User: The target is an RNA polymerase sigma subunit from the Bacteroidota/Chlorobiota group, possibly just one domain, and the binder is a nanobody.
Target sequence: MNIMKNTELSKDRLFLDEIYIHHKYFLNVARKMTMNEFDAENLLQDTFIRAYRFLDSFEPGSNAKAWTYRIMKNLFINFNRKKQAHPCYSLDTITHEPHTEEGESRLKYFEIVRIIESIKDDYRQVIVLFHLQEFSLIEISKKLNWPLGTVKSRLHRARKEFRKVFEETT
Starting nanobody: EVQLQASGGGLVQAGGSLRLSCAASRSISGIVADGWYRQAPGKQRELVASILSFGYKNYPDSVKGRFAISRDNAENTVYLQMNSLKPEDTAVYYCNTFLLSGEDFWGQGTQVTVSS

Structure prediction before any mutation:
């Protein structure tokens, strides 16, 4: 079913390239909103799950941070309404059905995150930039401030690690 | 380029009040959050107040009910009102503005010293 996987890979590339690449930025935003590390991580997770679910409504090349921030803001406002009405309420108690569009997006999000997090930081940066964001090696060298030879060698090793982990988990 | 100027620190007795100001050199668009942080000697910098672009304010328990953050858009200034000050509030206080672009502006520190 390679044709079906190619469509999913295109959506996955857009999500990683435009949205997930800002995960550290949005974790920082979530920390400022919640002032609670547990709630910040859950708010970030729910934000990215919704961003993946509704990615078709995102215009590629537009302001991805603004689009994603609006999702996070709306989730945070909704969380606070429920927390005021029920003080022990937390984002961890929100349940997602695995057979709905949101539930399927949640499962796919966790698959992508698990693969990315299993790779060493340097390799992860290079594989995301080269394969998912389609930067040239020269562009990656400038973006990361690494010598071009370092970019090439880390990309080679990163491809090997990603293929190994991907094959082991799929 | 935006510059943040923090002021209003000083020496105050326990139970007293201070108002910190953080003035921006020009108006800023695309603000996500303004914040006040503090750092005591030998400790990590910690957030003590934030105000989000939509007006929501947040405080850690250690200062909740004593500190109040506000923003005056006409003056491009963020304030921290600190009441019922305690010796443990002694620190250098820094203001911060965080933009949707990812830019992160910091003011210079202003010393707050609370004597018993």
């Amino acid at each position: 079913m390679n044709i079906m996987k190619n469509t999913e890979l295109s959506k996955d590339r857009l999500f990683l390239d435009e949205i997930y690449i800002h995960h550290k930025y949005f974790l920082n935003v979530a920390r400022k909103m919640t002032m609670n590390e547990f709630d910040a991580e859950n708010l970030l997770q729910d934000t990215f799950i919704r961003a993946y679910r509704f990615l078709d409504s995102f215009e590629p090349g537009s302001n991805a941070k603004a689009w994603t921030y609006r999702i996070m803001k709306n989730l945070f406002i909704n969380f606070n309404r429920k927390k005021q009405a029920h003080p022990c309420y937390s984002l961890d108690t929100i349940t997602h059905e695995p057979h709905t569009e949101e539930g399927e997006s949640r499962l796919k999000y966790f698959e992508i995150v698990r693969i990315i997090e299993s790779i060493k930081d340097d390799y992860r940066q290079v594989i995301v930039l080269f394969h998912l964001q389609e930067f040239s090696l020269i562009e990656i060298s400038k973006k990361l401030n690494w010598p071009l030879g370092t970019v090439k060698s880390r990309l080679h090793r990163a491809r090997k690690e990603f293929r190994k982990v991907f094959e082991e988990t799929t | 380029e935006v510059q943040l100027q923090a002021s209003g620190g000083g020496l105050v007795q326990a139970g007293g009040s201070l108002r910190l100001s953080c003035a921006a050199s020009r108006s800023i668009s695309g603000i996500v959050a303004d914040g006040w942080y503090r750092q005591a000697p030998g400790k990590q910098r910690e957030l003590v107040a934030s105000i989000l672009s939509f007006g929501y304010k947040n405080y850690p328990d250690s200062v909740k009910g004593r500190f109040a953050i506000s923003r005056d858009n006409a003056e491009n200034t963020v304030y921290l009102q600190m009441n019922s000050l305690k010796p443990e509030d002694t620190a250098v206080y820094y203001c911060n503005t965080f933009l949707l672009s990812g830019e992160d502006f910091w003011g210079q520190g202003t010393q707050v010293t609370v004597s018993s």
Where do they meet?

Advisor: On a mostly helical surface. The target offers hydrophobic side chains at Tyr25, Val29, Met33, Tyr69, Phe76, Ile77 and loop residue Met35, alongside Lys32, Lys65 and Lys73. Numbering is sequential along each chain, not by an antibody scheme. Every structure and binding outcome here is predicted, not measured.

User: The nanobody's Leu52, in CDR2, rests on the target's Met33. Does Leu52Phe do anything to binding?

Advisor: Yes, it is predicted to strengthen it, making this the best design so far. Phe52 keeps Met33 and adds target Lys32, although binder Ser53 loses its hydrogen bond to target Tyr69. The broad ring probably covers the methionine and the lysine's hydrocarbon stem better.

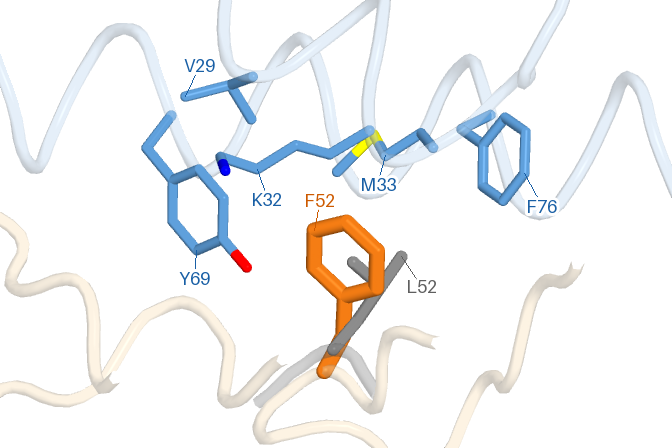
Leu52Phe near Lys32 and Met33, with the old side chain gray, the new one orange and target residues blue. Only one of the repeated predictions is pictured each time, with dashes for its possible hydrogen bonds; the text follows the consensus of the predictions, so the two can differ.

User: With Phe52 kept, how does Ser53Gly plus Tyr56Lys rank? Ser53 grazes the target's Tyr69, while Tyr56 lies against its Phe76 and Asn80.

Advisor: Below the best design so far in predicted binding. Gly53 has no stable contact, Lys56 retains only Phe76, and binder Asn58 loses its hydrogen bond to the target's Met33 backbone. A looser loop or a charge beside Phe76 could be responsible.

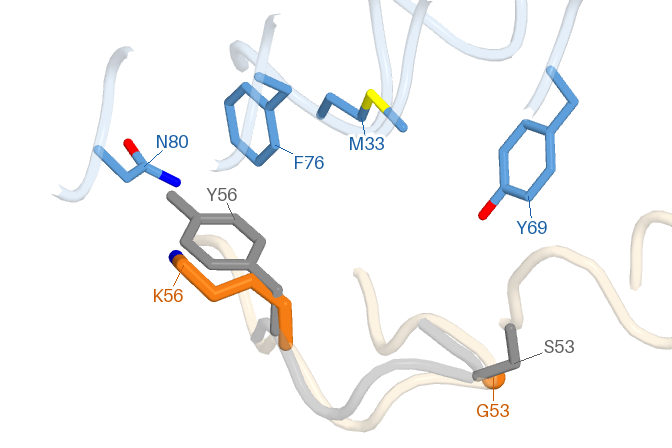
Ser53Gly and Tyr56Lys near target Tyr69, Phe76 and Asn80.

User: Asn58 makes that backbone bond and also touches target Met35. Should I expect Asn58Tyr to change binding?

Advisor: Predicted binding stays about level, and the mutation is not kept. Tyr58 holds Met35 but drops the bond. The framework also loses Tyr37's hydrogen bond to target Lys32 and Pro60's contact with Met35. Perhaps the ring's packing offsets these losses.

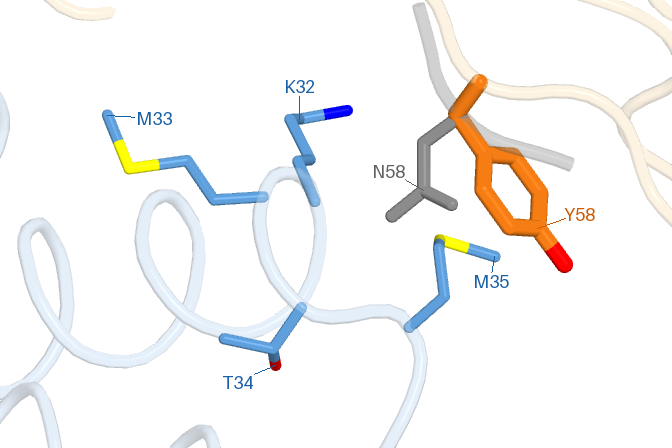
Asn58Tyr near target Met33 and Met35.

User: Does Tyr56Leu with Asn58Ser affect binding? The old pair touches the target's Phe76, Asn80, Met33 and Met35.

Advisor: Yes, the modelled binding strengthens, and both mutations join the best design so far. Leu56 keeps Phe76 and trades Asn80 for Met33, while Ser58 preserves the backbone bond and the Met35 contact. Smaller side chains may let CDR2 settle more closely, but neither mutation can be credited alone.

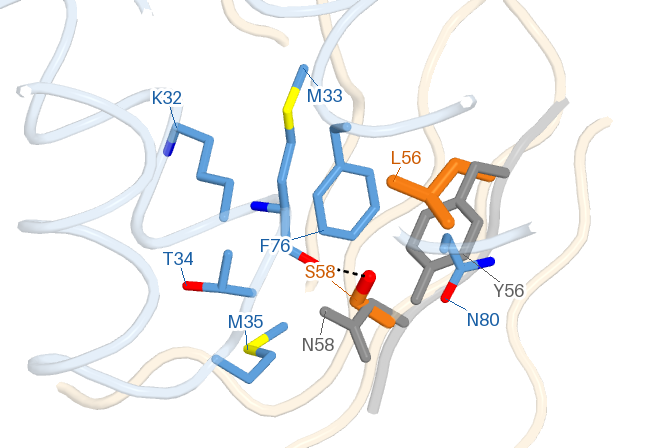
Tyr56Leu and Asn58Ser near target Met33, Met35, Phe76 and Asn80.

User: In CDR1, Val32 leans on the target's Tyr69. Where does Val32Ala rank?

Advisor: Far below the best design so far, by prediction. Ala32 makes no lasting contact. Binder Phe54 picks up Tyr69 but leaves Ile77, and Leu56 and Leu100 lose Met33 and Lys65, respectively. Valine's branches apparently fill a space that supports the neighboring packing.

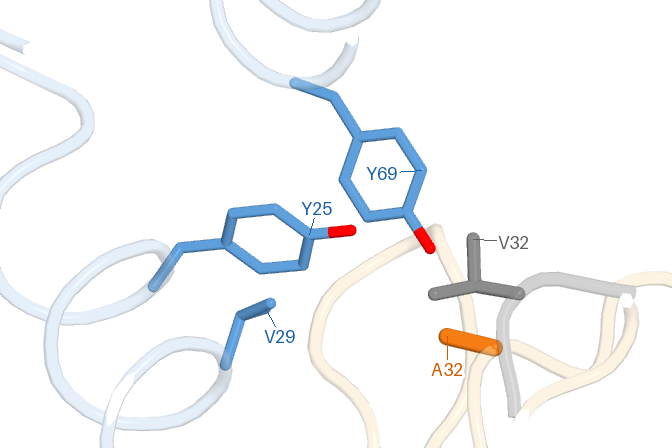
Val32Ala near target Tyr25, Val29 and Tyr69.

User: The binder's Ala33 just brushes target Lys32, and Phe98 in CDR3 packs against that lysine and Tyr25. Would Ala33Leu with Phe98Leu leave binding intact?

Advisor: No, it is predicted to be much worse. The mutant has no reliable pose, so its contacts cannot be read. Crowding at 33 and losing the ring at 98 are both possible causes.

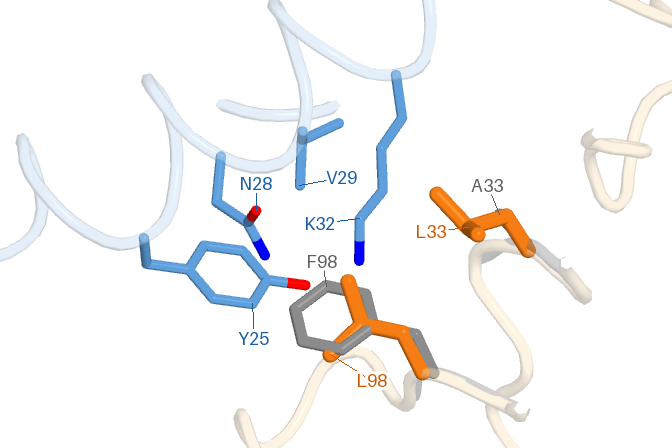
Ala33Leu and Phe98Leu near target Tyr25 and Lys32.

User: Do Ser58Thr and Gly102Glu together alter binding? Ser58 holds the target's Met33 backbone and Met35, and Gly102 lightly touches its Tyr25 and Lys65.

Advisor: Yes, they weaken it greatly in the prediction. The nanobody shifts, putting Thr58 on target Tyr20 and Glu102 on Arg53. Binder Ser50 and Leu100 lose their hydrogen bonds to Lys32 and Tyr25. Either enlarged side chain may fit the original site poorly.

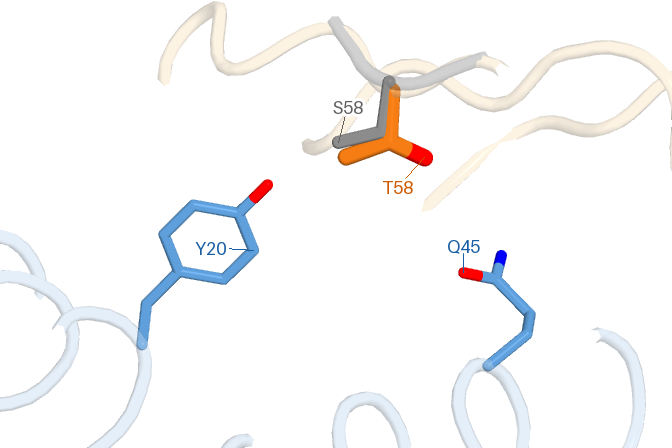
Ser58Thr near target Tyr20 and Gln45, with the old binder laid onto the new pose.

User: Phe52 now spans the target's Val29, Lys32 and Met33. How does the reversion Phe52Leu compare?

Advisor: Its predicted binding falls far below the best design so far, with no convincing pose. As a single mutation, it suggests that the ring anchors CDR2 on this hydrophobic patch.

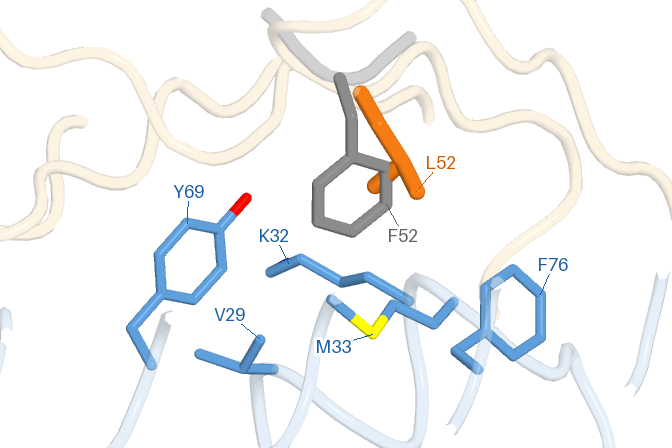
Phe52Leu near target Val29, Lys32 and Met33.

User: Tyr59 hardly touches target Met35, and Gly102 only skims Tyr25 and Lys65. What should I expect from Tyr59Arg with Gly102Val?

Advisor: A large change for the worse in computed binding, and no dependable pose. Such light contacts do not explain it. Glycine may permit a turn CDR3 needs, since both mutants replacing it fare badly, but each carries another mutation.

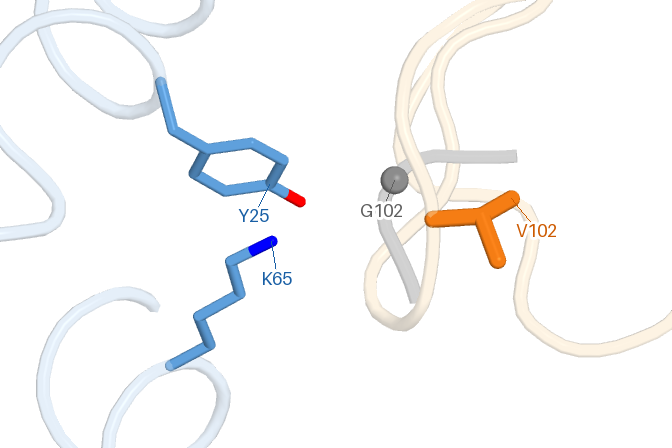
Gly102Val near target Tyr25 and Lys65.

User: Ser50 hydrogen-bonds to the backbone of target Lys32, whose side chain meets Phe98, as does Tyr25. Does Ser50Arg with Phe98Leu make a difference?

Advisor: Yes, predicted binding is far weaker, and the placement is uncertain. Arginine could bring unwelcome bulk and positive charge beside Lys32, though the lost ring may contribute too.

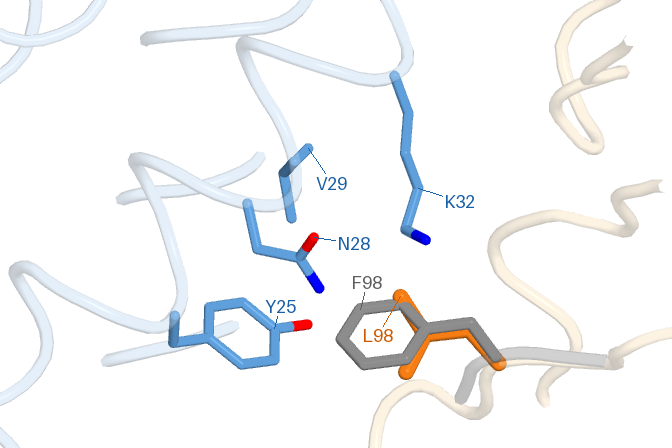
Phe98Leu near target Tyr25 and Lys32, with the mutant laid onto the earlier design's pose.

User: Phe54 contacts the target's Met33, Lys73 and Ile77. Leu100 sits against its Lys65, Ala66 and Tyr69, with a backbone bond to Tyr25. How does Phe54Ala with Leu100Phe rank?

Advisor: Far below the best design so far, as modelled. Ala54 has no persistent contact, and binder Val32 leaves Tyr69. Phe100 touches Asn63, Lys65 and Ala66, bonding through its backbone to Lys65. Stripping the ring from 54 plausibly empties a hydrophobic patch, but this pair cannot separate the two effects.

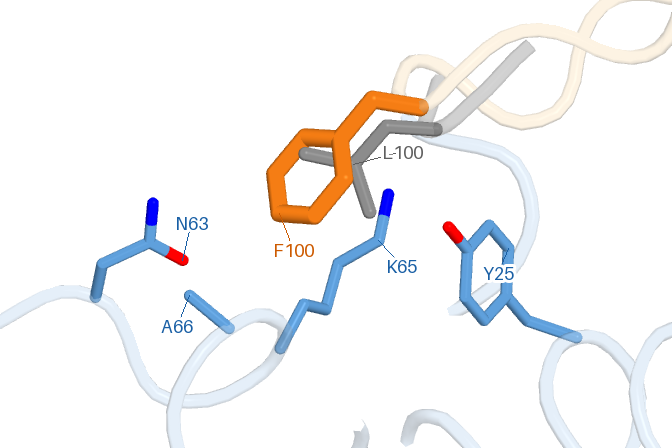
Leu100Phe near target Asn63, Lys65 and Ala66, with the old binder laid onto the new pose.

User: Phe52 and Phe98 share the target's Lys32, the first also covering Val29 and Met33, the second Tyr25. Does binding stay intact with Phe52Leu plus Phe98Leu?

Advisor: No, the prediction is much worse. Leu52 touches Met33 and Phe76, while Leu98 keeps the old partners. Binder Ser53 and Asn96 gain hydrogen bonds to Tyr69 and Lys32, but Leu56 loses Met33 and Leu100 its Tyr25 bond. The new polar contacts apparently cannot replace the aromatic packing.

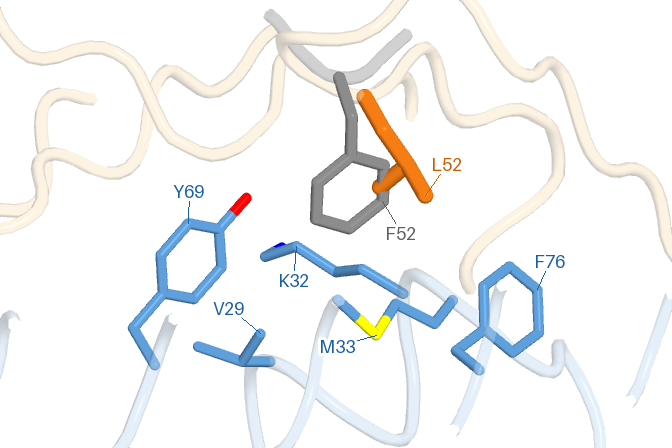
Phe52Leu near target Lys32, Met33 and Phe76.

User: Does Phe52Leu with Ser58Asn affect binding? The present residues cover the target's Val29, Lys32, Met33 and Met35.

Advisor: Yes, it is expected to weaken it sharply, and no trustworthy pose emerges. Restoring asparagine does not rescue Leu52, whose return was already damaging alone.

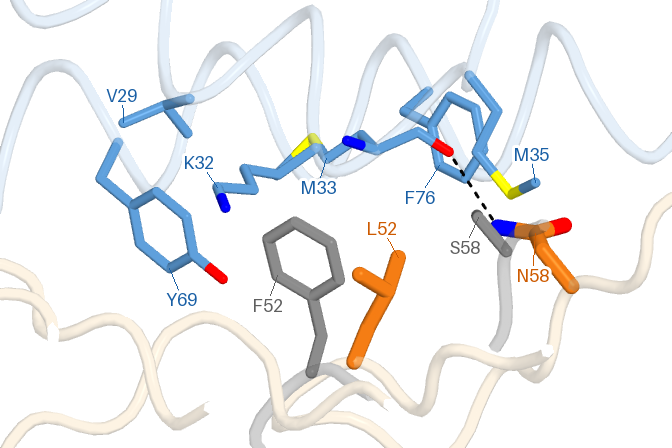
Phe52Leu and Ser58Asn near target Lys32, Met33 and Met35.

User: Leu56 lies on the target's Met33 and Phe76, and Leu100 meets its Tyr25, Lys65, Ala66 and Tyr69. Where does Leu56Ser with Leu100Phe stand?

Advisor: Higher in predicted binding, so it becomes the best design so far. Ser56 only grazes Phe76 and Asn80. Phe100 keeps all of leucine's partners and adds a backbone bond to Lys65, while binder Ser101 loses its own. The ring may fill this patch better, though Ser56 could also help. That points to Phe54Ala as the likelier culprit in the earlier pair.

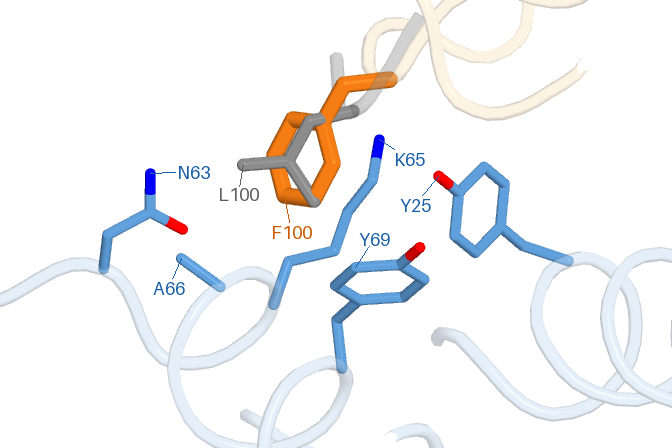
Leu100Phe near target Tyr25, Lys65, Ala66 and Tyr69.

User: On this design, Phe52 touches target Lys32 and Met33, and Ser58 still holds the Met33 backbone and Met35. Should Phe52Leu with Ser58Val change binding?

Advisor: Yes, much for the worse, by prediction. Leu52 trades Lys32 for Phe76, and binder Val32 leaves Tyr69. Val58 touches Met33 but loses Met35 and has no hydroxyl for the backbone bond. The missing ring probably hurts again, obscuring valine's share.

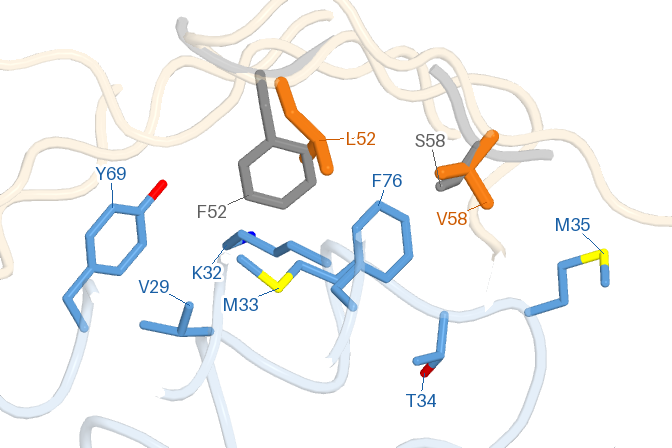
Phe52Leu and Ser58Val near target Lys32, Met33, Met35 and Phe76.

User: Does Phe98Leu alone do anything? Phe98 still rests on the target's Tyr25 and Lys32.

Advisor: Yes, it weakens predicted binding, though less severely than the pairs containing it. Leu98 keeps both partners, but binder Phe100 loses its Tyr25 bond and its packing against Lys65 and Ala66. The ring at 98 may therefore help position the rest of CDR3.

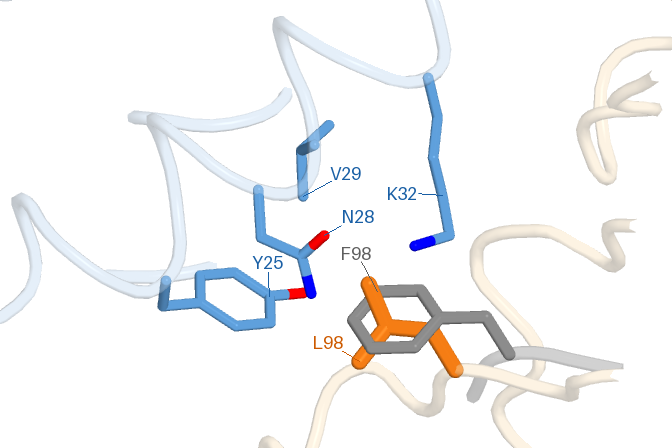
Phe98Leu near target Tyr25 and Lys32.

User: How does Phe52His with Ser58Arg rank? It replaces the side chains on the target's Lys32, Met33 and Met35.

Advisor: Far below the best design so far in computed binding, without a credible pose. Histidine is smaller and more polar than phenylalanine, and arginine adds charge near a lysine-rich surface. Either could be the cause.

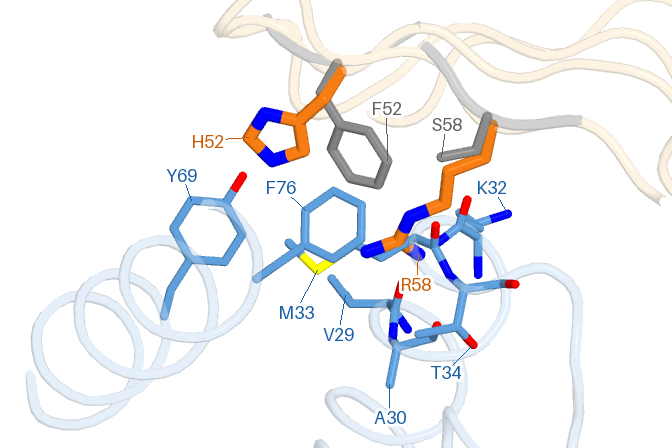
Phe52His and Ser58Arg near target Lys32 and Met33, with the mutant laid onto the earlier design's pose.

User: Which design is best overall?

Advisor: The one carrying Leu52Phe, Tyr56Ser, Asn58Ser and Leu100Phe. It is predicted to bind far better than the start, with a confidently modelled interface.
Final nanobody: EVQLQASGGGLVQAGGSLRLSCAASRSISGIVADGWYRQAPGKQRELVASIFSFGSKSYPDSVKGRFAISRDNAENTVYLQMNSLKPEDTAVYYCNTFLFSGEDFWGQGTQVTVSS

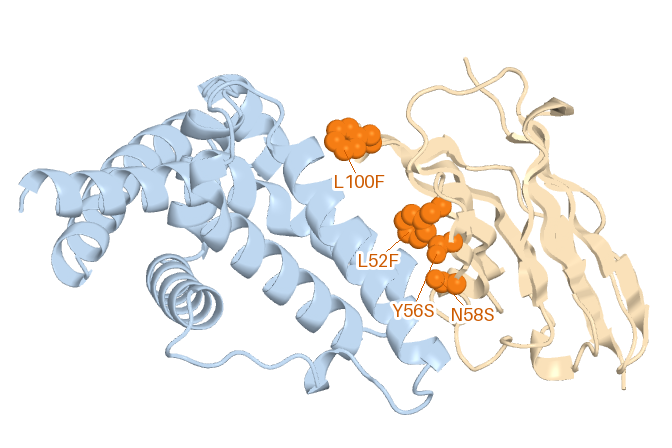
The whole final complex, with the target pale blue, the binder pale orange and side chains differing from the start as orange spheres.

User: What does this target want from a binder?

Advisor: The predictions favor aromatic packing on its helices. Single mutations support Phe52 over the target's Lys32 and Met33, Phe98 against its Tyr25 and Lys32, and Val32 on its Tyr69. Paired mutations suggest, less firmly, Phe54 on the patch around Met33 and Ile77, and Phe100 against Lys65, Ala66 and Tyr69.

They also favor small polar residues at binder positions 50 and 58, which bond to the target's backbone at Lys32 and Met33, although tyrosine at 58 is neutral in an earlier design. The framework's Tyr37, Leu47 and Pro60 complete the grip on Lys32 and Met35. Position 56 seems not to need a large side chain.

The predictions argue against shrinking the hydrophobic anchors. Replacing Gly102 or adding positive charge to CDR2 also looks risky, though the evidence comes only from pairs. One possible repulsion remains, with the binder's Lys64 close to the target's Lys83.